The target is the Roadblock/LAMTOR2 domain-containing protein from Trueperaceae.

Target sequence: MEDLDRLLGFLVDNVDGALSAAVGAMDGLLIAQYPSQGHDLSMMTAEKTKVISYVRQIYNGVLAGGELSEVVVVASHLIGYTRLLSDELFCLVVMNPAGNIGKARLYSEQVSVRILEVLA

Starting minibinder sequence: NTRRNQVEFFARRAERRLKKAPDKNSEKYKKMQEGYDILKKILDSGEADSEESKKLLAKAKALAN

Predicted complex (target, then binder):
């Protein structure tokens, strides 16, 4: 059985500019992060649920835009790539400003299948 | 600890599903309750990474899904 640490390590190792990655639940629980001994992503994970919920409400509830797939936030010192895995789960890739968002999308999509299998 | 948090996720999900279940006398409900009890046992033991706990988690996932 594949380990979430290995899957998140793959993201960080293969997405240019990636600093860390996490799997979070919409109830605020940080399920896993990589590096496991790095900066604690618990607060960021909990706060991301608020962002996801608000954007979901706008696109799914108001704009009839359908199911939210990803949220990308670009700031001067940090890029956050967030991929919705299910109604309950999301994946976060934290990157420096030179980070490759296209690779974040590509590899998070590939890894999402395996993450969902671990957490099925 | 990654494995403890995975067990916590499954336990919270099972608890929500048990609370919302429409038929609390069904075989599905009884299996889900058994799975939840196993997950709580793992959490209470403090040993989510042991080989025994990994086998118990696999059993609980099969019961609660």
């Amino acid at each position: 059985m594949e380990d979430l640490d290995r899957l998140l390590g793959f993201l960080v190792d293969n997405v240019d500019g990636a600093l860390s990655a996490a799997v979070g639940a919409m109830d605020g629980l940080l399920i896993a992060q990589y590096p496991s001994q790095g900066h604690d992503l618990s607060m960021m994970t909990a706060e991301k649920t608020k962002v996801i919920s608000y954007v979901r409400q706008i696109y799914n509830g108001v704009l009839a835009g359908g199911e939210l797939s990803e949220v990308v936030v670009v700031a001067s010192h940090l890029i956050g790539y967030t991929r919705l895995l299910s109604d309950e789960l999301f994946c976060l890739v934290v990157m420096n400003p030179a980070g490759n968002i296209g690779k974040a999308r590509l590899y998070s999509e590939q890894v999402s299948v395996r993450i969902l299998e671990v957490l099925a | 600890n990654t494995r403890r948090n995975q067990v916590e996720f499954f336990a919270r999900r099972a608890e929500r599903r048990l609370k919302k279940a429409p038929d609390k006398n069904s075989e599905k409900y009884k299996k889900m309750q058994e799975g939840y009890d196993i997950l709580k046992k793992i959490l209470d033991s403090g040993e989510a990474d042991s080989e025994e706990s990994k086998k118990l988690l696999a059993k609980a996932k099969a019961l609660a899904n």

All structures and effects on binding described here were computed rather than measured, and reflect how a structure prediction model judged each interface.

The first mutant combined F9M and F10I in the binder's helix 1 with K61V in helix 3. Phe9 had rested against the target's Ala25, Ile31, Leu89 and Leu119, Phe10 against Leu119, and Lys61 had hydrogen-bonded to the backbone of target Val118. The mutant ranked far lower than the starting design, which remained the incumbent, or best so far. It could not be placed reliably on the target. Losing an aromatic ring from that hydrophobic patch was a plausible cause, though no substitution was tested alone.

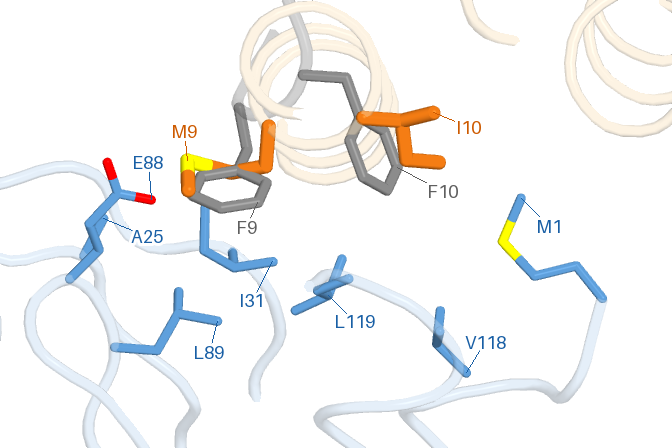
F9M and F10I near target Ala25, Ile31, Leu89 and Leu119, with old side chains gray, new ones orange and target residues blue. Dashes in these pictures mark polar contacts in a single prediction; a bond that most other predictions lack is treated as absent in the text.

Next came F10L, at the position touching target Leu119, and N25S, in a binder loop without lasting target contact. Predicted affinity was essentially unchanged, and neither was kept. Leu10 only grazed target Leu119 and Ala120, suggesting that a ring at position 10 was dispensable.

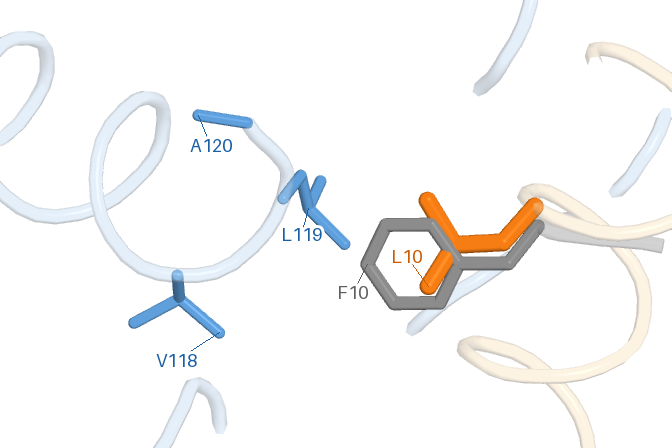
F10L beside target Val118, Leu119 and Ala120.

N5F, E8W and F9E were tried together in helix 1. Asn5 had hydrogen-bonded to the backbone of target Leu30 and touched Ile31, Glu8 had lain against target Leu29, and Phe9 had covered the hydrophobic patch. The predicted loss was large, with no credible binding arrangement. Burying a carboxylate among nonpolar groups is costly, which made Glu9 a suspect, although either new ring might also have interfered.

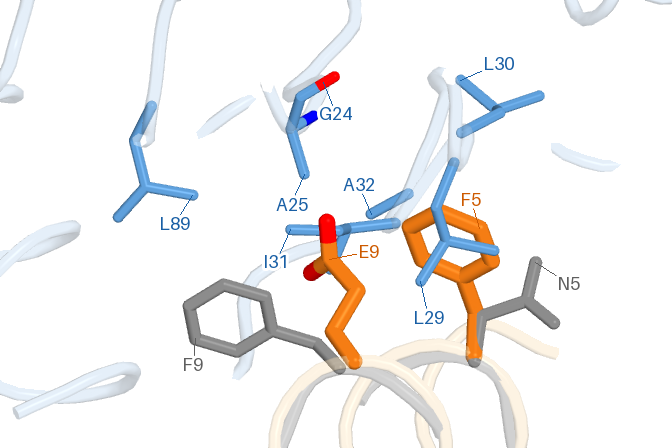
F9E and N5F, laid onto the incumbent's pose, near target Ala25, Leu30, Ile31 and Leu89.

Another helix 1 mutant carried F9Y, R12E and R13F. Beside Phe9's patch, Arg12 had formed a salt bridge with target Asp27 and touched Leu29, while Arg13 had leaned on target Glu88 and hydrogen-bonded to the backbones of Leu119 and Ala120. The mutant greatly underperformed in silico, and its placement was uncertain. Charge repulsion, lost hydrogen bonds and a buried hydroxyl could each have contributed.

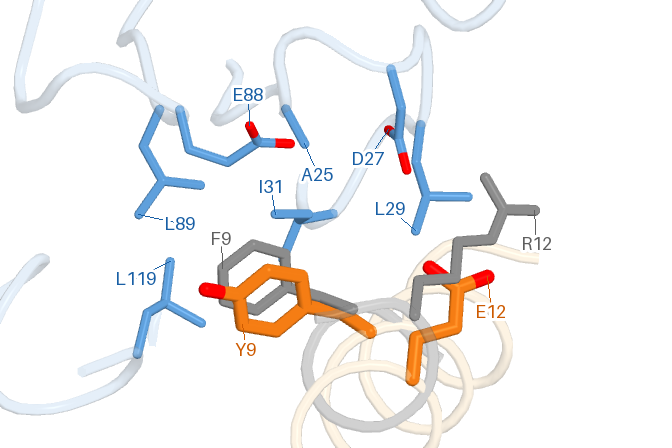
F9Y and R12E near target Asp27, Leu29, Ile31 and Leu89.

K61Q alone replaced the lysine that bonded to the backbone of target Val118. Predicted affinity increased, and this mutant became the incumbent. Gln61 merely brushed target Met1 in this model, so the contacts did not explain the gain.

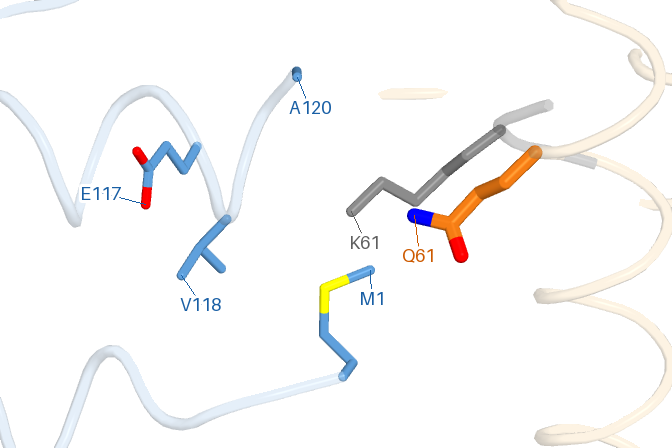
K61Q near target Met1, Glu117, Val118 and Ala120.

R12L, R16Q and Q61N followed. Arg12 had paired with target Asp27, Arg16, a helical turn along, with both Asp27 and Glu88, and Gln61 had skimmed target Met1. This was a far poorer predicted binder, lacking a dependable pose. Removing both arginines probably left the target's acidic loop residues without partners, although the shorter amide at position 61 may also have mattered.

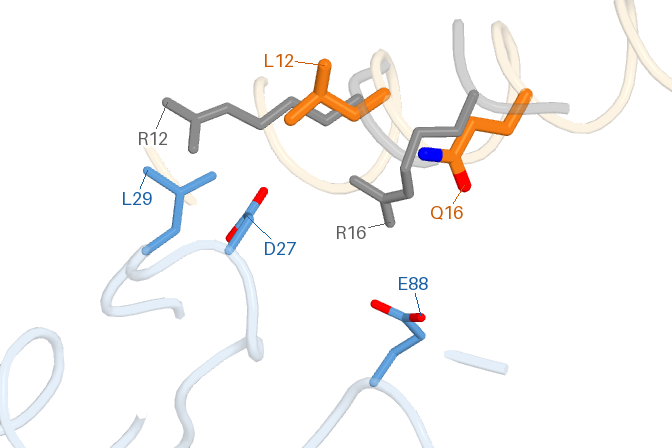
R12L and R16Q opposite target Asp27, Leu29 and Glu88.

F10Y and Q61V altered the ring against target Leu119 and the glutamine near target Met1. The mutant ranked lower. Tyr10 kept the Leu119 contact and added a hydrogen bond to the backbone of target Val118, while Val61 scarcely reached target Ala120. A new hydrogen bond thus did not guarantee a predicted gain; the cost may have lain in stripping water from the hydroxyl or in losing the glutamine.

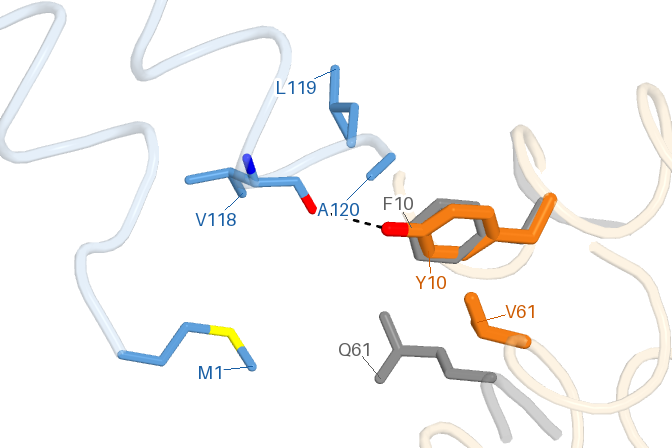
F10Y and Q61V near target Met1, Val118, Leu119 and Ala120.

R3F and E8L changed two helix 1 residues: Arg3, which had no consistent partner, and Glu8, which lay on target Leu29. The pair outperformed the incumbent in silico and was carried forward. Phe3 also found no partner, whereas Leu8 stayed on Leu29, now joined by binder Asn5. Binder Thr2 shifted from target Asp5 toward Leu30 and Ile31. Leucine plausibly suited a nonpolar neighbor better than glutamate had, though this comparison could not divide the credit.

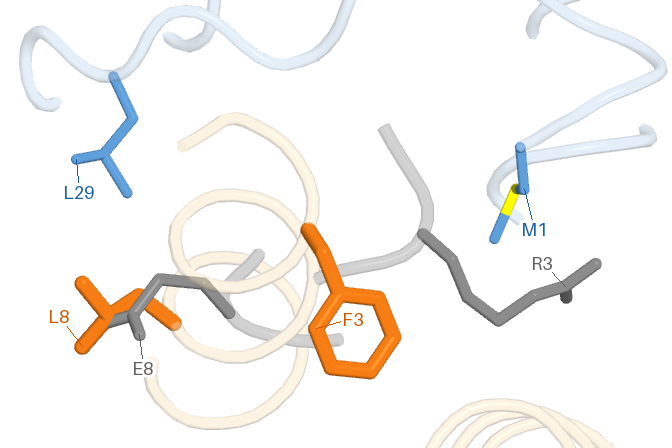
E8L and R3F with target Met1 and Leu29.

In helix 3, L57Y and A64Q replaced a leucine that lightly touched target Met1 and an alanine with no regular target contact. Predicted affinity decreased sharply. Neither new residue engaged the target, and contacts present in the incumbent disappeared, including binder Phe10 against Met1 and a hydrogen bond from Gln61 to the backbone of target Val118. The larger side chains may have disturbed how the binder's helices sat together.

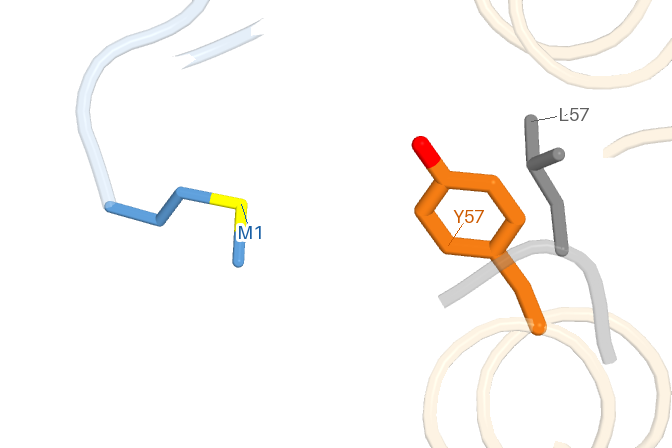
L57Y, from the double mutant, near target Met1.

L57Y was then tested alone at the same position near target Met1. It gave a predicted loss, though a smaller one than the pair. Tyr57 again made no lasting contact, and binder Thr2 and Asn5 changed partners. The tyrosine appeared to act indirectly, and A64Q had probably added a penalty of its own.

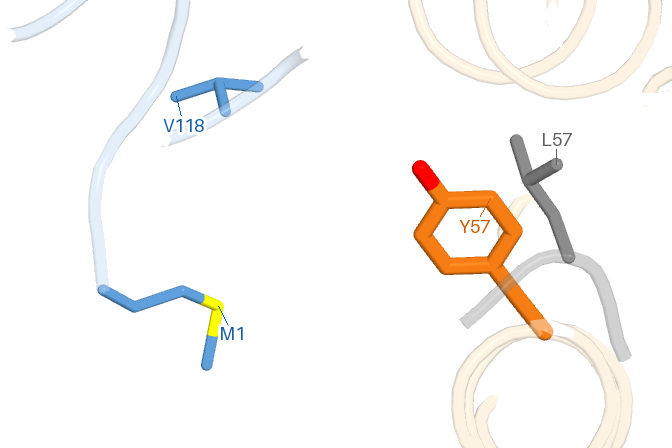
L57Y near target Met1 and Val118.

R12H and L57E replaced the arginine paired with target Asp27 and the leucine bordering target Met1. The mutant ranked far lower, and no trustworthy complex emerged. Histidine, shorter and mostly neutral, would be a poor stand-in for arginine in a salt bridge, while glutamate might have unsettled the packing of helix 3.

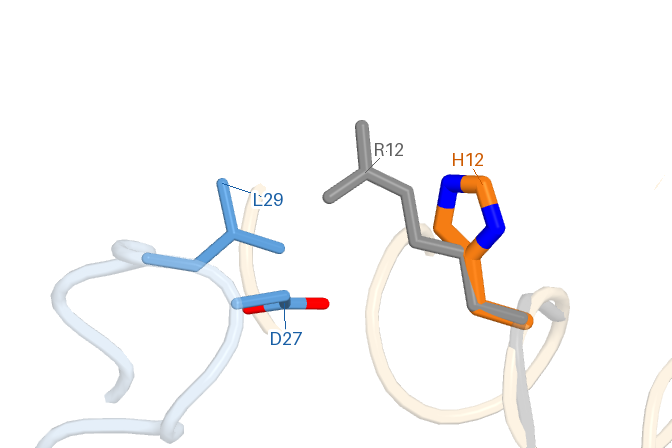
R12H, laid onto the incumbent's pose, near target Asp27 and Leu29.

The next mutant combined F3R, Q6M and F10L in helix 1. In the incumbent, Phe3 had no stable partner, Gln6 touched target Ile31 and bonded to its backbone, and Phe10 lay against target Met1 and Leu119. This was a better predicted binder and became the incumbent. Met6 settled against target Met1, Val118 and Leu119, Leu10 made only glancing contact, and the restored Arg3 stayed free. Binder Thr2 regained its hydrogen bond to target Asp5. Since F10L had looked neutral earlier, methionine's flexible nonpolar chain was the likeliest contributor, but it was never isolated.

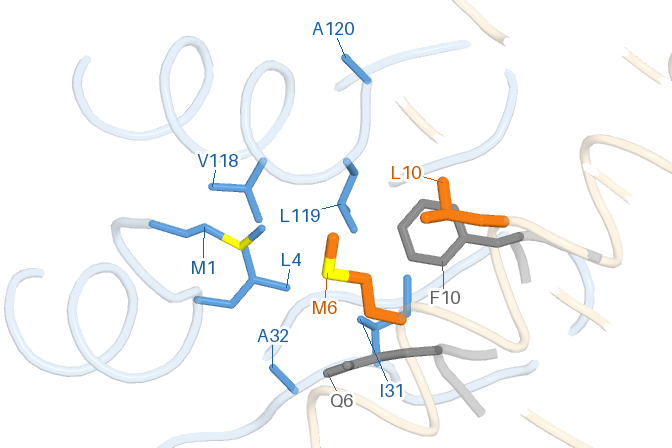
Q6M and F10L near target Met1, Ile31, Val118 and Leu119.

L8W and L10Q exchanged the leucine on target Leu29 and the one skirting target Leu119 and Ala120. A large predicted loss followed. Trp8 still met Leu29 and Gln10 grazed target Val118 and Leu119, but binder Gln61 and Asn65 lost their contacts with target Ala120. Excess bulk at position 8, polarity at position 10, or both may have shifted the fit.

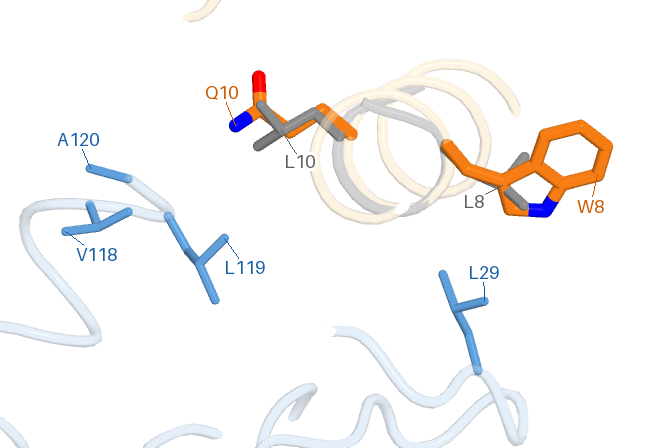
L10Q and L8W near target Leu29, Val118, Leu119 and Ala120.

L8E and R13H changed the leucine on target Leu29 and the arginine spanning target Glu88 and the backbones of Leu119 and Ala120. The mutant underperformed in silico by a wide margin. Glu8 hardly reached Leu29, and His13 rested on Ala120 without arginine's hydrogen bonds. Histidine probably lacked the reach, while glutamate gave up a favorable nonpolar contact.

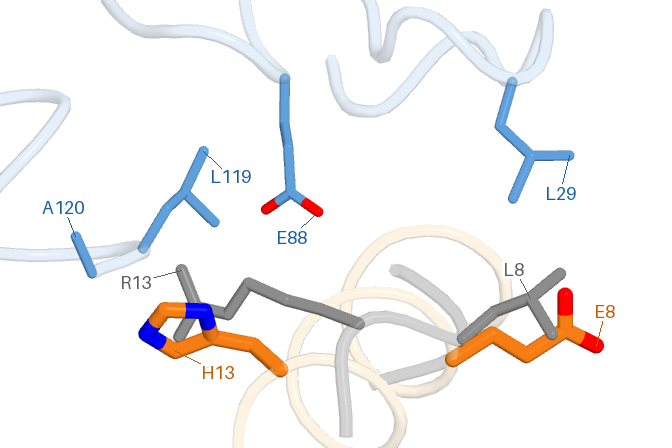
R13H and L8E near target Leu29, Glu88, Leu119 and Ala120.

R17F replaced a helix 1 arginine with no persistent target contact. It ranked about level with the incumbent and was not retained. Phe17 was equally unengaged, suggesting that this position lay outside the working interface.

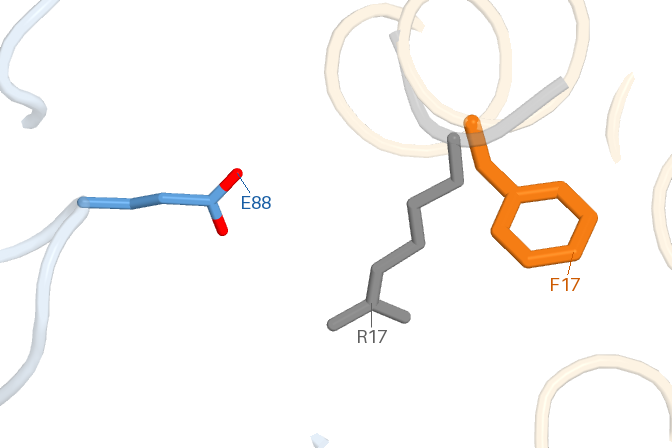
R17F with target Glu88.

N5F and L8A altered two residues that lay against target Leu29, with Asn5 also touching Ile31 and bonding to the backbone of Leu30. Predicted affinity decreased steeply, and the binder had no convincing placement. Phenylalanine's side chain cannot form that hydrogen bond and alanine offers little packing surface, so either could have been responsible.

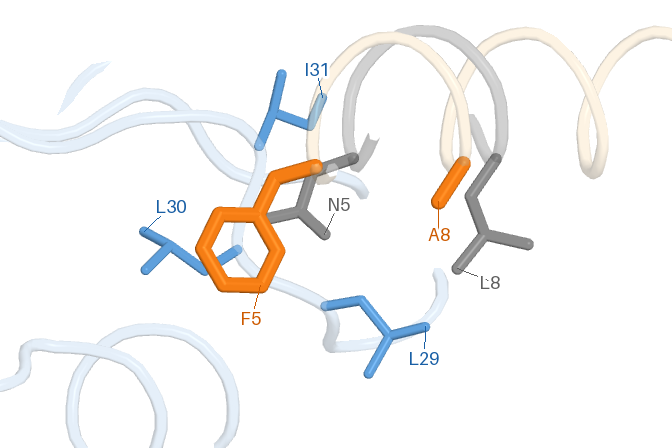
N5F and L8A near target Leu29, Leu30 and Ile31.

Q61K put lysine back where glutamine now hydrogen-bonded to the backbones of target Val118 and Ala120. The mutant was a poorer predicted binder. Lys61 kept only the Val118 bond, while binder Met6 lost contact with Val118 and Asn65 with Ala120. This agreed with the earlier K61Q result, and suggested that an amide, able both to donate and to accept hydrogen bonds, better suited the target's C-terminal backbone.

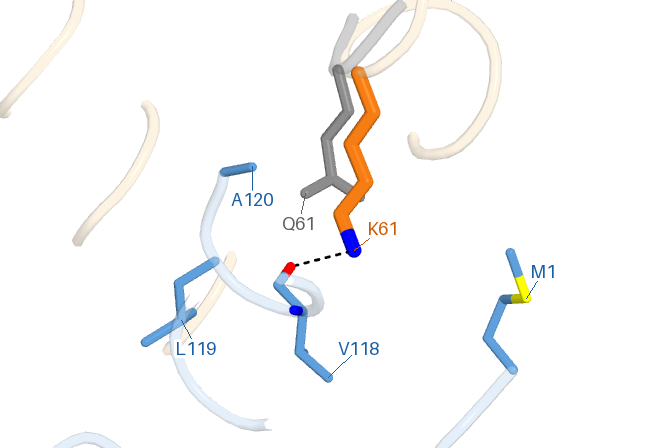
Q61K near target Val118, Leu119 and Ala120.

T2V, at the start of helix 1, replaced a threonine that touched target Leu4 and Ala32 and hydrogen-bonded to Asp5. The mutant ranked lower. Val2 held no steady contact, and a new salt bridge between binder Arg3 and target Asp3 did not compensate. Because valine resembles threonine with a methyl in place of the hydroxyl, that hydroxyl probably helped anchor the helix.

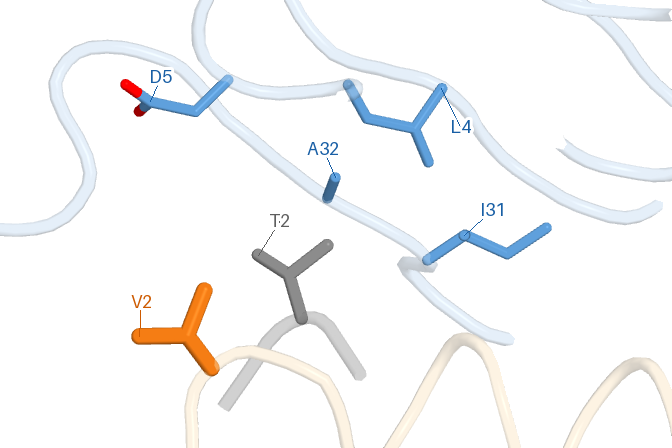
T2V near target Leu4, Asp5, Ile31 and Ala32.

L8M swapped the leucine on target Leu29 for methionine. Predicted affinity stayed about the same, and leucine was kept. Met8 preserved the contact, consistent with a site that accepted either medium-sized nonpolar side chain.

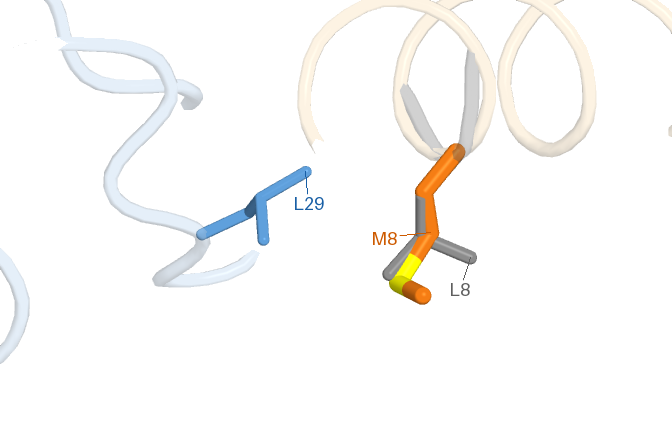
L8M beside target Leu29.

The best design overall carried Q6M, E8L, F10L and K61Q. It ranked far higher than the starting design, and its interface was predicted with confidence.

Final sequence: NTRRNMVLFLARRAERRLKKAPDKNSEKYKKMQEGYDILKKILDSGEADSEESKKLLAKAQALAN

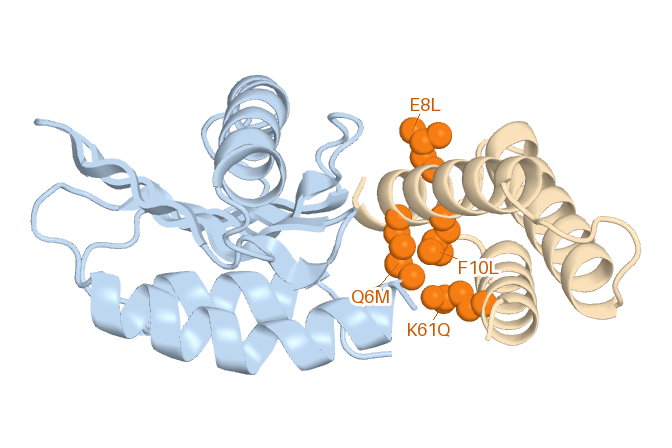
The final complex, with the target pale blue, the binder pale orange and side chains that differ from the start as orange spheres.

Against this target, the predictions favored a binder whose helix 1 presented a nonpolar center flanked by polar anchors. That center had Phe9 on target Ala25, Ile31, Leu89 and Leu119, Met6 on target Met1, Val118 and Leu119, and leucine or methionine at position 8 on target Leu29. Position 10 accepted leucine or phenylalanine. At one end, small polar Thr2 and Asn5 bonded to target Asp5 and the Leu30 backbone. At the other, Arg12 and Arg16 supplied positive charge for target Asp27 and Glu88, while Arg13 and helix 3's Gln61 held the target's C-terminal backbone.

Single substitutions argued against valine at binder position 2, tyrosine at 57 and lysine at 61. Every mutant that replaced Asn5, Phe9, Arg12, Arg13 or Arg16 brought a large predicted loss, as did tryptophan at 8 paired with glutamine at 10. Those changes always came in combination, so their individual costs remained uncertain, but the predictions favored avoiding them.